One leucine, set in a helical stretch of the target, lies at the center of this site, and two of the binder's helices close around it. The target is an NADP-dependent oxidoreductase from Vibrionaceae, possibly just one domain of it, and the binder is a 74-residue minibinder.

Target sequence: MMSNVMKAVQISDFGGQNVLALNTVDIPTPKVDEVLIKVRAASVNPVDWKIREGYLQPLLNHSLPLTLGWDVAGEVVATGDNVTSLAIGDAVYSRPEIANNGSYAEYIAVSADEVAIKPASLSWQEAAGVPLAADCMASFE

Starting binder: QRHLSSPERAELAERITRALESGGPDAFEEFRRVAKEVFGKEEVDRLDRSVAILYEDGIDYRTILRLYARRLAQ

Modelled complex:
């Protein structure tokens, strides 16, 4: 059987920058409600180093090793059986749930509900920095 | 600290859901009080720091409360 692996930036212990490692791990298989995104861009956010240091562990309760990064833009390369809103080849972006493994890898599996179609007018890098729309946006009046 | 039964955990999760609708400091303090009974003061103090960090980093209140609920359900 052919190996189905990817590179991912992970931590296996909390600490300073020296805990970062580039590991070879399995490409995730999307669940029935997920899509698999081939990562074209991912952003680095201030929260990333605080998670690396373990400051958020009481709340987030991550398992180690943990893949970092919680912004992504990329292409759908596989879909779970129940996904009807997205198709292979779609350009998309997402802010994946920070309690889950992140997007600083070649691929990430993300619930289709957390994924939006990328506007053609945005670059991958611009899309990776765009927050996914939230229901809580207040109207300015 | 005393472990809570499943109905007590469900009630706490329900209070977190209502805090998504109100968002006021009184709702947050009520969660802290009950969480101290479940997890102990030291654990709640660590959760408070995590919440403050997320808030300072601009994470939406609804996301913060959802993460809080997820943690309490574990």
């Amino acid at each position: 059987m052919m190996s189905n692996v990817m590179k991912a930036v992970q931590i296996s212990d909390f600490g300073g920058q020296n805990v970062l490692a580039l590991n070879t791990v399995d490409i995730p298989t999307p669940k029935v409600d997920e899509v698999l995104i081939k990562v074209r861009a991912a952003s680095v956010n201030p929260v990333d180093w605080k998670i690396r240091e373990g400051y958020l562990q009481p709340l987030l309760n991550h398992s180690l090793p943990l893949t970092l990064g919680w912004d992504v833009a990329g292409e759908v390369v596989a879909t779970g059986d129940n996904v009807t809103s997205l198709a292979i080849g779609d350009a998309v972006y997402s802010r994946p749930e920070i309690a889950n493994n992140g997007s600083y890898a070649e691929y990430i599996a993300v619930s289709a509900d957390e994924v939006a179609i990328k506007p053609a007018s945005l670059s991958w890098q611009e899309a990776a920095g765009v927050p996914l729309a939230a229901d809580c946006m207040a109207s300015f009046e | 600290q005393r472990h809570l039964s499943s109905p007590e955990r469900a009630e706490l999760a329900e209070r977190i859901t209502r805090a998504l609708e109100s968002g006021g400091p009184d709702a947050f303090e009520e969660f802290r009080r009950v969480a101290k009974e479940v997890f102990g003061k030291e654990e709640v103090d660590r959760l408070d720091r995590s919440v403050a960090i997320l808030y300072e980093d601009g994470i939406d209140y609804r996301t913060i409360l959802r993460l809080y609920a997820r943690r309490l359900a574990q």

The structures and changes in binding described here are all computed, and none is measured.

That central leucine is the target's L59. At the start, binder helix 3 lays R46, L47, S50, I53 and L54 along the target's Y55, L56, P58 and L59, and its D57 forms a salt bridge with target K50. Binder helix 4 covers L59 with L67, Y68 and R71, while its R66 and R70 reach the target loop from E97 to N100. All mutations are in the binder, and each trial is compared with the parent sequence, meaning the best design so far.

## Trial 1

After S50->L/I53->Y/R71->S, the predicted affinity for the target is much lower, and the binder has no reliable pose. In the parent, S50 and R71 hydrogen bond to the backbones of target Y55 and P58, respectively, and I53 rests against target K50, Y55 and L56. Leucine cannot replace the serine hydroxyl, serine has little of arginine's reach, and tyrosine needs extra room. Any of these could be responsible.

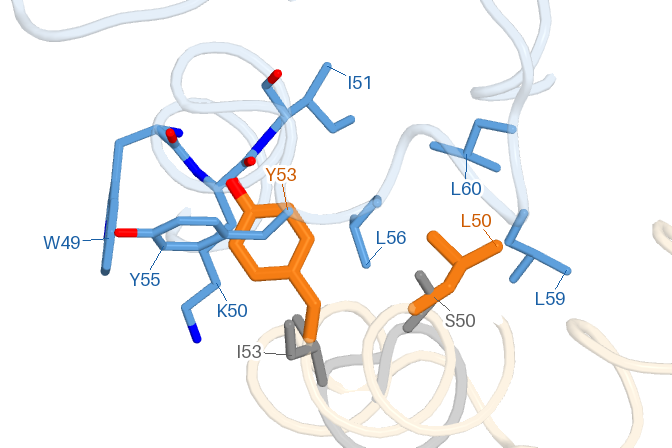
I53->Y and S50->L laid onto the parent pose near target K50, Y55, L56 and L59, with old side chains gray, new ones orange and target residues blue. In every panel, a dashed line is a polar contact in that particular model; the discussion ignores those that don't recur across predictions.

## Trial 2

Predicted affinity for the I53->L/R62->A/R71->K variant goes down sharply, with no dependable docking. R62 has no steady contact to lose, and the other two swaps look conservative. However, leucine branches differently from isoleucine, and lysine lacks the guanidinium group that R71 offers the target backbone, so shape may matter as much as chemical class.

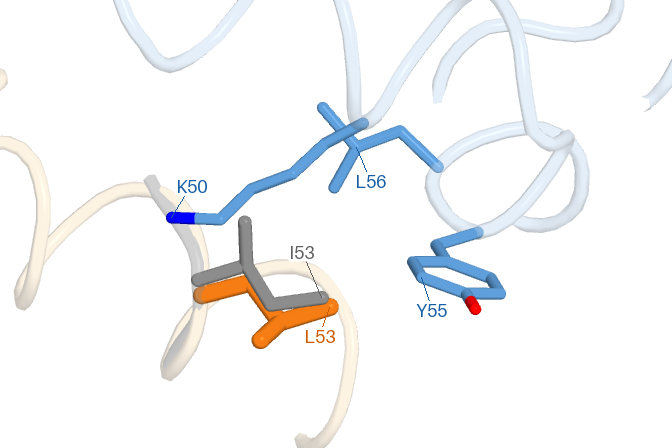
I53->L beside target K50, Y55 and L56.

## Trial 3

If the binder takes on R46->Y/R62->Q, its engagement with the target is expected to be impaired. R46 leans on target P58 in the parent. Aromatic rings often stack well on proline, but no convincing complex emerges here. A rigid ring may fit this spot poorly, or R62 may have an indirect role.

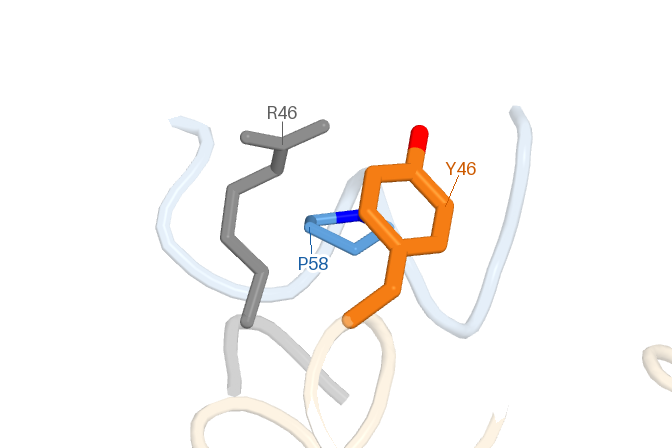
R46->Y next to target P58.

## Trial 4

Assessed computationally, L47->M/R71->W leaves the binder far behind the parent sequence, and its placement is uncertain. Both original residues touch target P58 and L59. Methionine trades a branched side chain for a more flexible one, while tryptophan puts a stiff double ring where arginine reaches to the backbone. This pair alone cannot tell us which costs more.

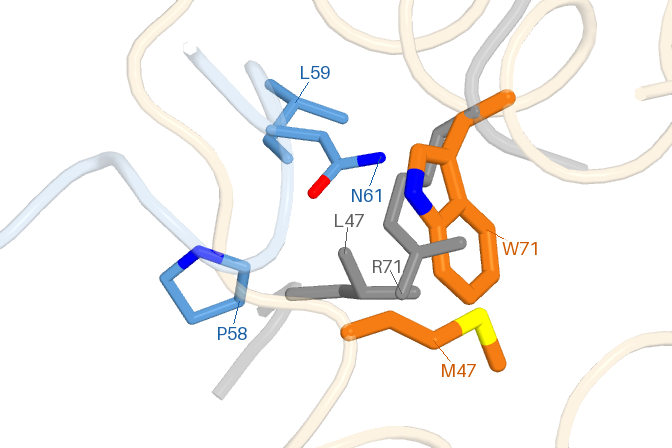
R71->W and L47->M laid onto the parent pose, with target P58, L59 and N61.

## Trial 5

After I53->R/R71->L, modelled affinity is much lower, and no binding mode stands out. Arginine at 53 would bring a positive charge close to target K50. Leucine at 71 might still touch target L59, but its side chain cannot hydrogen bond to the P58 backbone. Both are plausible liabilities.

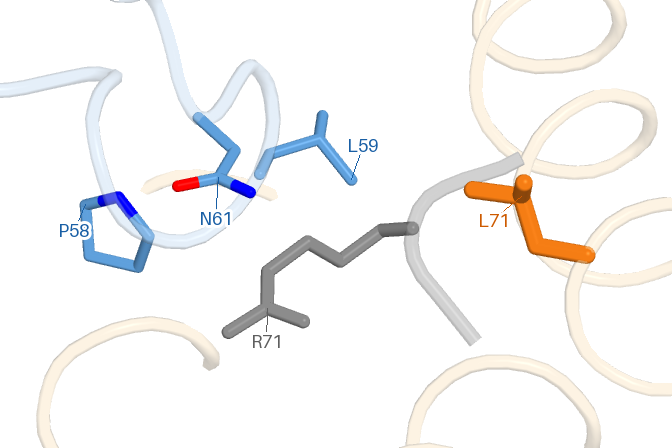
R71->L laid onto the parent pose near target P58, L59 and N61.

## Trial 6

Predicted affinity for the L47->A/R66->H/R70->F variant drops steeply, and the model cannot place it with confidence. In the parent, R66 pairs with target E97, and R70 lies against A99 and hydrogen bonds to N100. Mostly neutral histidine and nonpolar phenylalanine are poor substitutes for those roles, and alanine at 47 offers less surface to target P58 and L59. The losses cannot be separated.

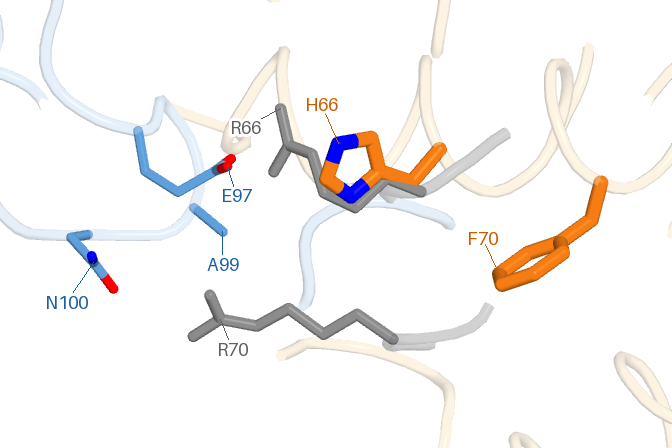
R70->F and R66->H laid onto the parent pose, with target E97, A99 and N100.

## Trial 7

With D60->A, the binder's engagement is predicted to be badly impaired, to the point that its pose is unresolved. The contacts do not explain this, since D60 has no steady partner on the target. It sits in the loop leading into helix 4, so it may help cap that helix or hold the turn.

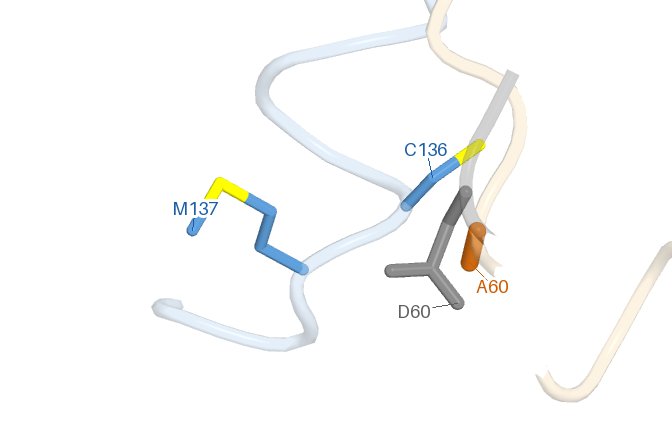
D60->A with target C136 and M137.

## Trial 8

In the computed comparison, D57->W/R70->S greatly underperforms the parent sequence and yields no trustworthy complex. Tryptophan removes the charge that pairs with target K50, and serine is probably too short to reach target A99 and N100 as R70 does. A polar link on each binder helix is given up at once.

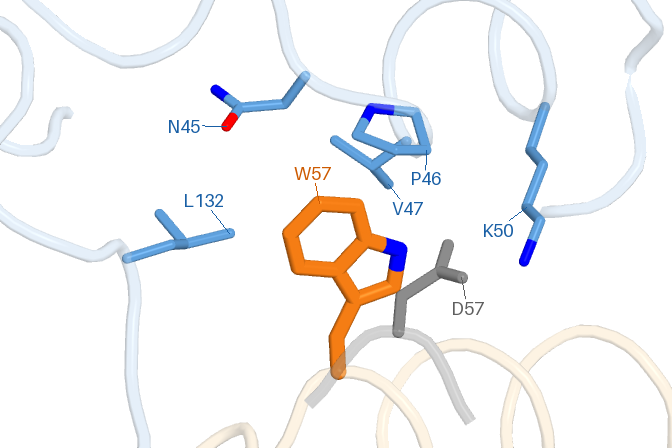
D57->W among target N45, P46, V47, K50 and L132.

## Trial 9

After I53->F alone, predicted affinity is lower and the docking becomes uncertain. Phenylalanine is hydrophobic too, so the likely problem is its fit against target K50, Y55 and L56. A preference for isoleucine's compact shape would also agree with the tyrosine, leucine and arginine variants, though each of those carries other mutations.

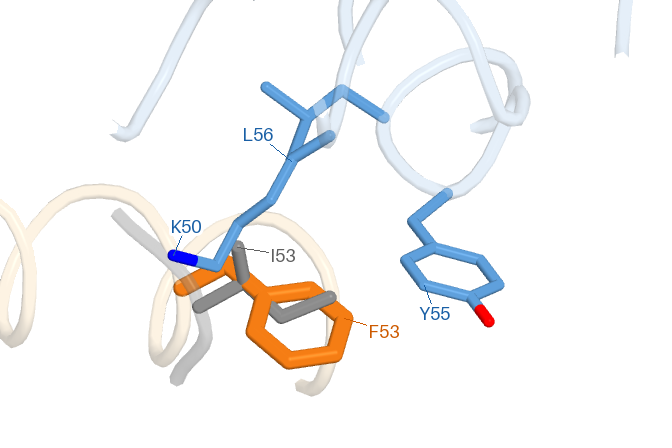
I53->F against target K50, Y55 and L56.

## Trial 10

Computed affinity for the L54->F/D60->S/R62->K variant goes far down, with no settled pose. Of the three original residues, only L54 steadily touches the target, at L56, and a ring could crowd that contact. The variant also loses the aspartate at 60, which trial 7 shows is sensitive, so phenylalanine cannot take all the blame.

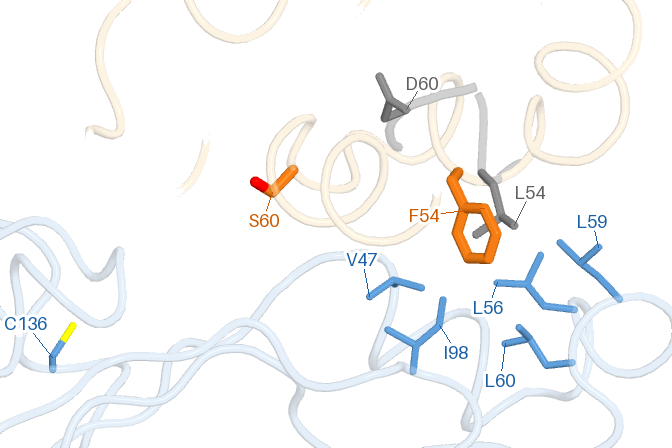
L54->F and D60->S, with target V47, L56, L59, L60, I98 and C136.

## Trial 11

If the binder takes on just R71->W, its predicted engagement is severely impaired and its position is poorly defined. This mutation is therefore enough to account for trial 4, without clearing L47->M. Arginine can lay its stem on target L59 while its tip bonds to the P58 backbone. The need for that combination would fit the serine, lysine and leucine variants as well.

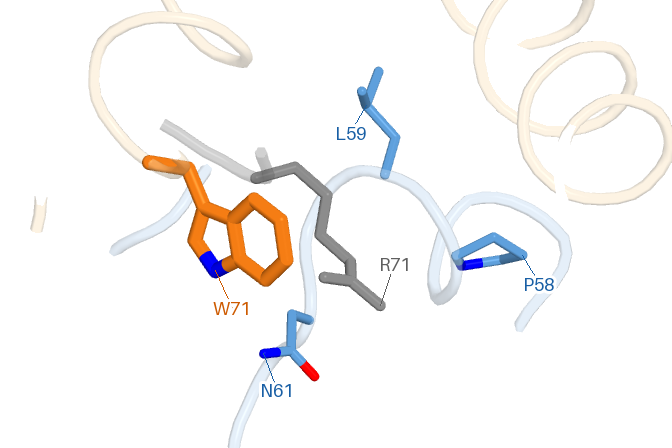
R71->W laid onto the parent pose beside target P58, L59 and N61.

## Trial 12

Assessed in the model, R46->A/L47->I outperforms the parent sequence, and both mutations are carried forward. A46 still touches target P58, so that contact does not need a long, charged side chain. I47 keeps target L59 but lets go of P58, while binder V51 and L54 now reach L59 too. The pair may let helix 3 settle more snugly around the central leucine, though neither mutation is tested alone.

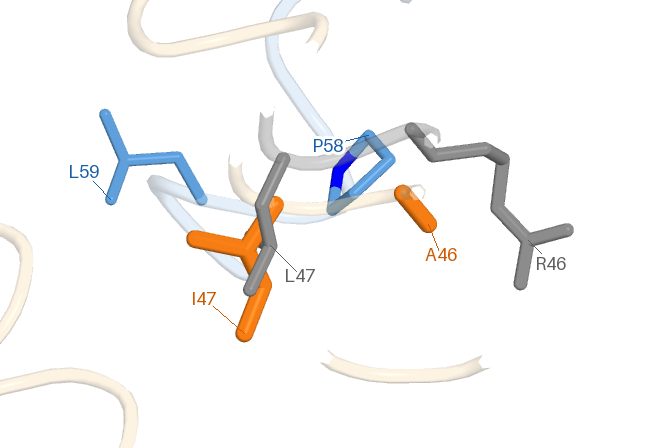
L47->I and R46->A beside target P58 and L59.

## Trial 13

After A46->M/I47->M/L54->Y, the expected affinity is much lower, and no credible pose remains. In the new parent, L54 nestles among target L56, L59 and I98, where tyrosine would add both bulk and a hydroxyl. The methionines put longer, floppier chains by target P58 and L59. Crowding is a reasonable guess, but it cannot be pinned to one position.

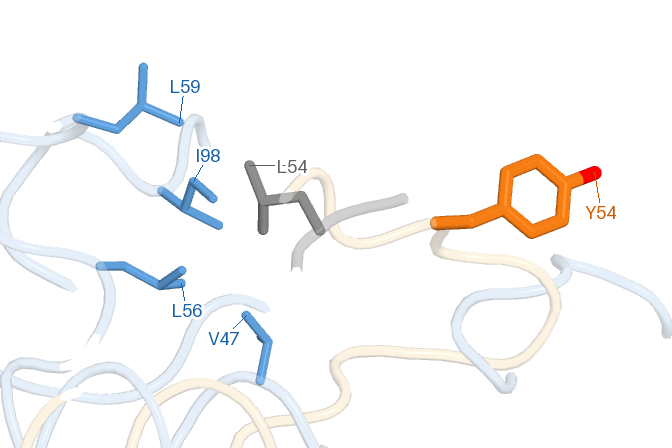
L54->Y laid onto the parent pose among target V47, L56, L59 and I98.

## Trial 14

Predicted affinity for the F39->L/D57->E variant goes up, and it becomes the parent sequence. E57 keeps the packing and salt bridge with target K50, and its extra methylene may make that pairing easier. Position 39, in helix 2, has no steady target contact before or after, but could contribute through the fold. Elsewhere, binder I47 picks up target P58, while V51 and L54 lose L59, so those two gains from trial 12 appear dispensable.

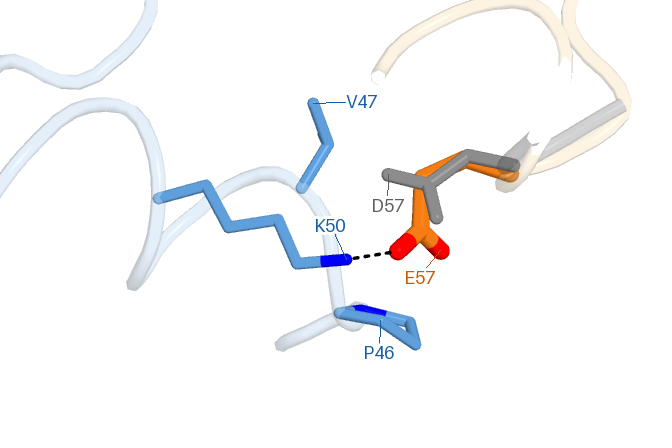
D57->E with target P46, V47 and K50.

## Trial 15

If the binder takes on V34->I, its engagement is predicted to be enhanced, so the mutation is kept. Neither residue at this helix 2 position steadily touches the target, and the only contact change is that binder I47 loses target L59. The interface does not explain the gain. An extra methyl group may improve packing within the binder.

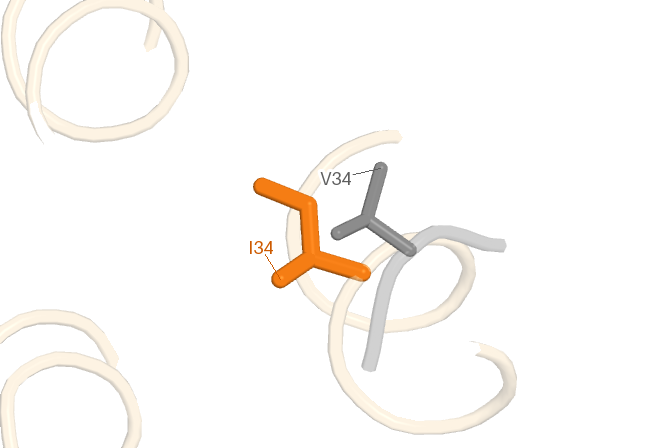
V34->I with the old binder laid onto the new pose, and no target residue near enough to draw.

## Trial 16

By prediction, L65->N falls far short of the parent sequence, with no reliable arrangement on the target. L65 lies in helix 4 but makes no steady target contact, so the cause is probably internal. Asparagine is polar and a weaker helix former, and could unsettle the helix that presents L67, Y68 and R71.

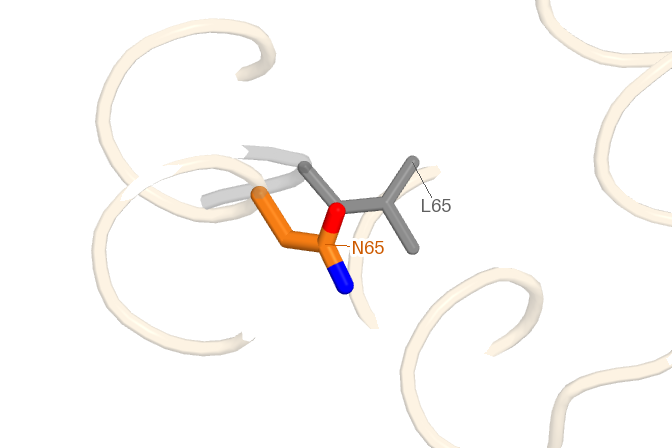
L65->N, with no target residue close enough to show.

## Trial 17

After L54->I, modelled affinity is far lower and the pose is in doubt. L54 rests on target L56 in the parent. Isoleucine is the same size but branches nearer the backbone, which may spoil that fit or the local helix. A need for leucine's particular shape would also fit the phenylalanine and tyrosine variants.

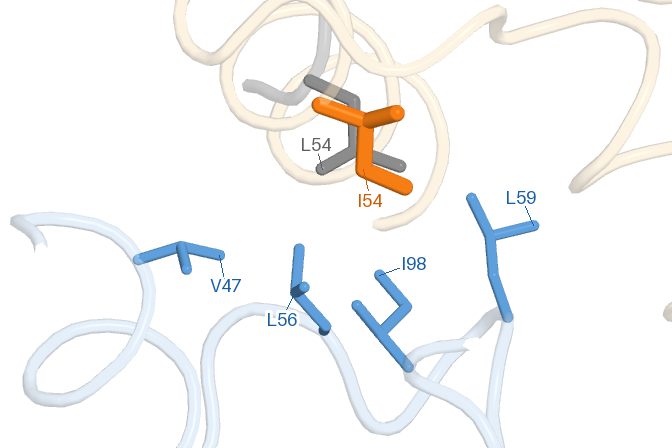
L54->I near target V47, L56, L59 and I98.

## Trial 18

Predicted affinity for the V38->I/I59->Y/T63->Q variant goes up, and all three mutations are kept. Binder I59, in the loop between helices 3 and 4, has no steady target contact, whereas Y59 reaches target I98. Binder I47 also regains target L59, and L67 adds target E97. Positions 38 and 63 stay off the interface. The ring's new hydrophobic contact is an appealing explanation, but no variant isolates it.

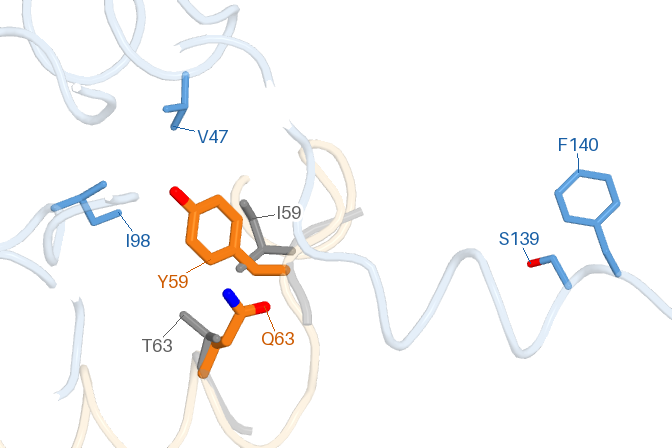
I59->Y and T63->Q, with target V47, I98, S139 and F140.

## What the predictions favor

The best design is the one from trial 18, which carries V34->I/V38->I/F39->L/R46->A/L47->I/D57->E/I59->Y/T63->Q. It has a confidently modelled interface and is predicted to bind far better than the start.

Final binder: QRHLSSPERAELAERITRALESGGPDAFEEFRRIAKEILGKEEVDAIDRSVAILYEEGYDYRQILRLYARRLAQ

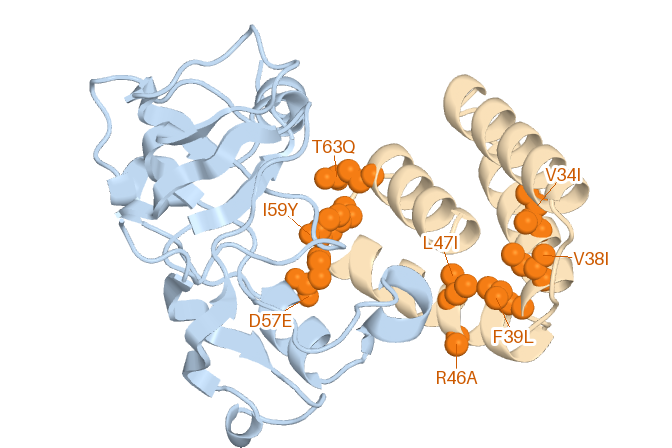
The final complex, with the target pale blue, the binder pale orange and side chains that differ from the start shown as orange spheres.

The predictions favor closely fitted hydrophobic side chains over target Y55, L56, P58 and L59. On the binder, that means a small A46 and branched I47 by the proline, isoleucine at 53, leucine at 54, and L67 and Y68 on the central leucine. The loop has room for Y59 against target I98.

Around that patch, the favored design keeps S50 and R71 for hydrogen bonds to the target backbone, an acid at 57 for target K50, R70 for target A99 and N100, and Q74 for target N61. The starting salt bridge from R66 to target E97 is absent from the final interface.

The mutations to avoid, according to the models, are rings at 53 and 71 and even the modest switch to isoleucine at 54. Rings at 46 and 54 are suspect too, though tested only in combination. Binder D60 and L65 are best left in place, since replacing either is predicted to cost a great deal even though neither steadily touches the target.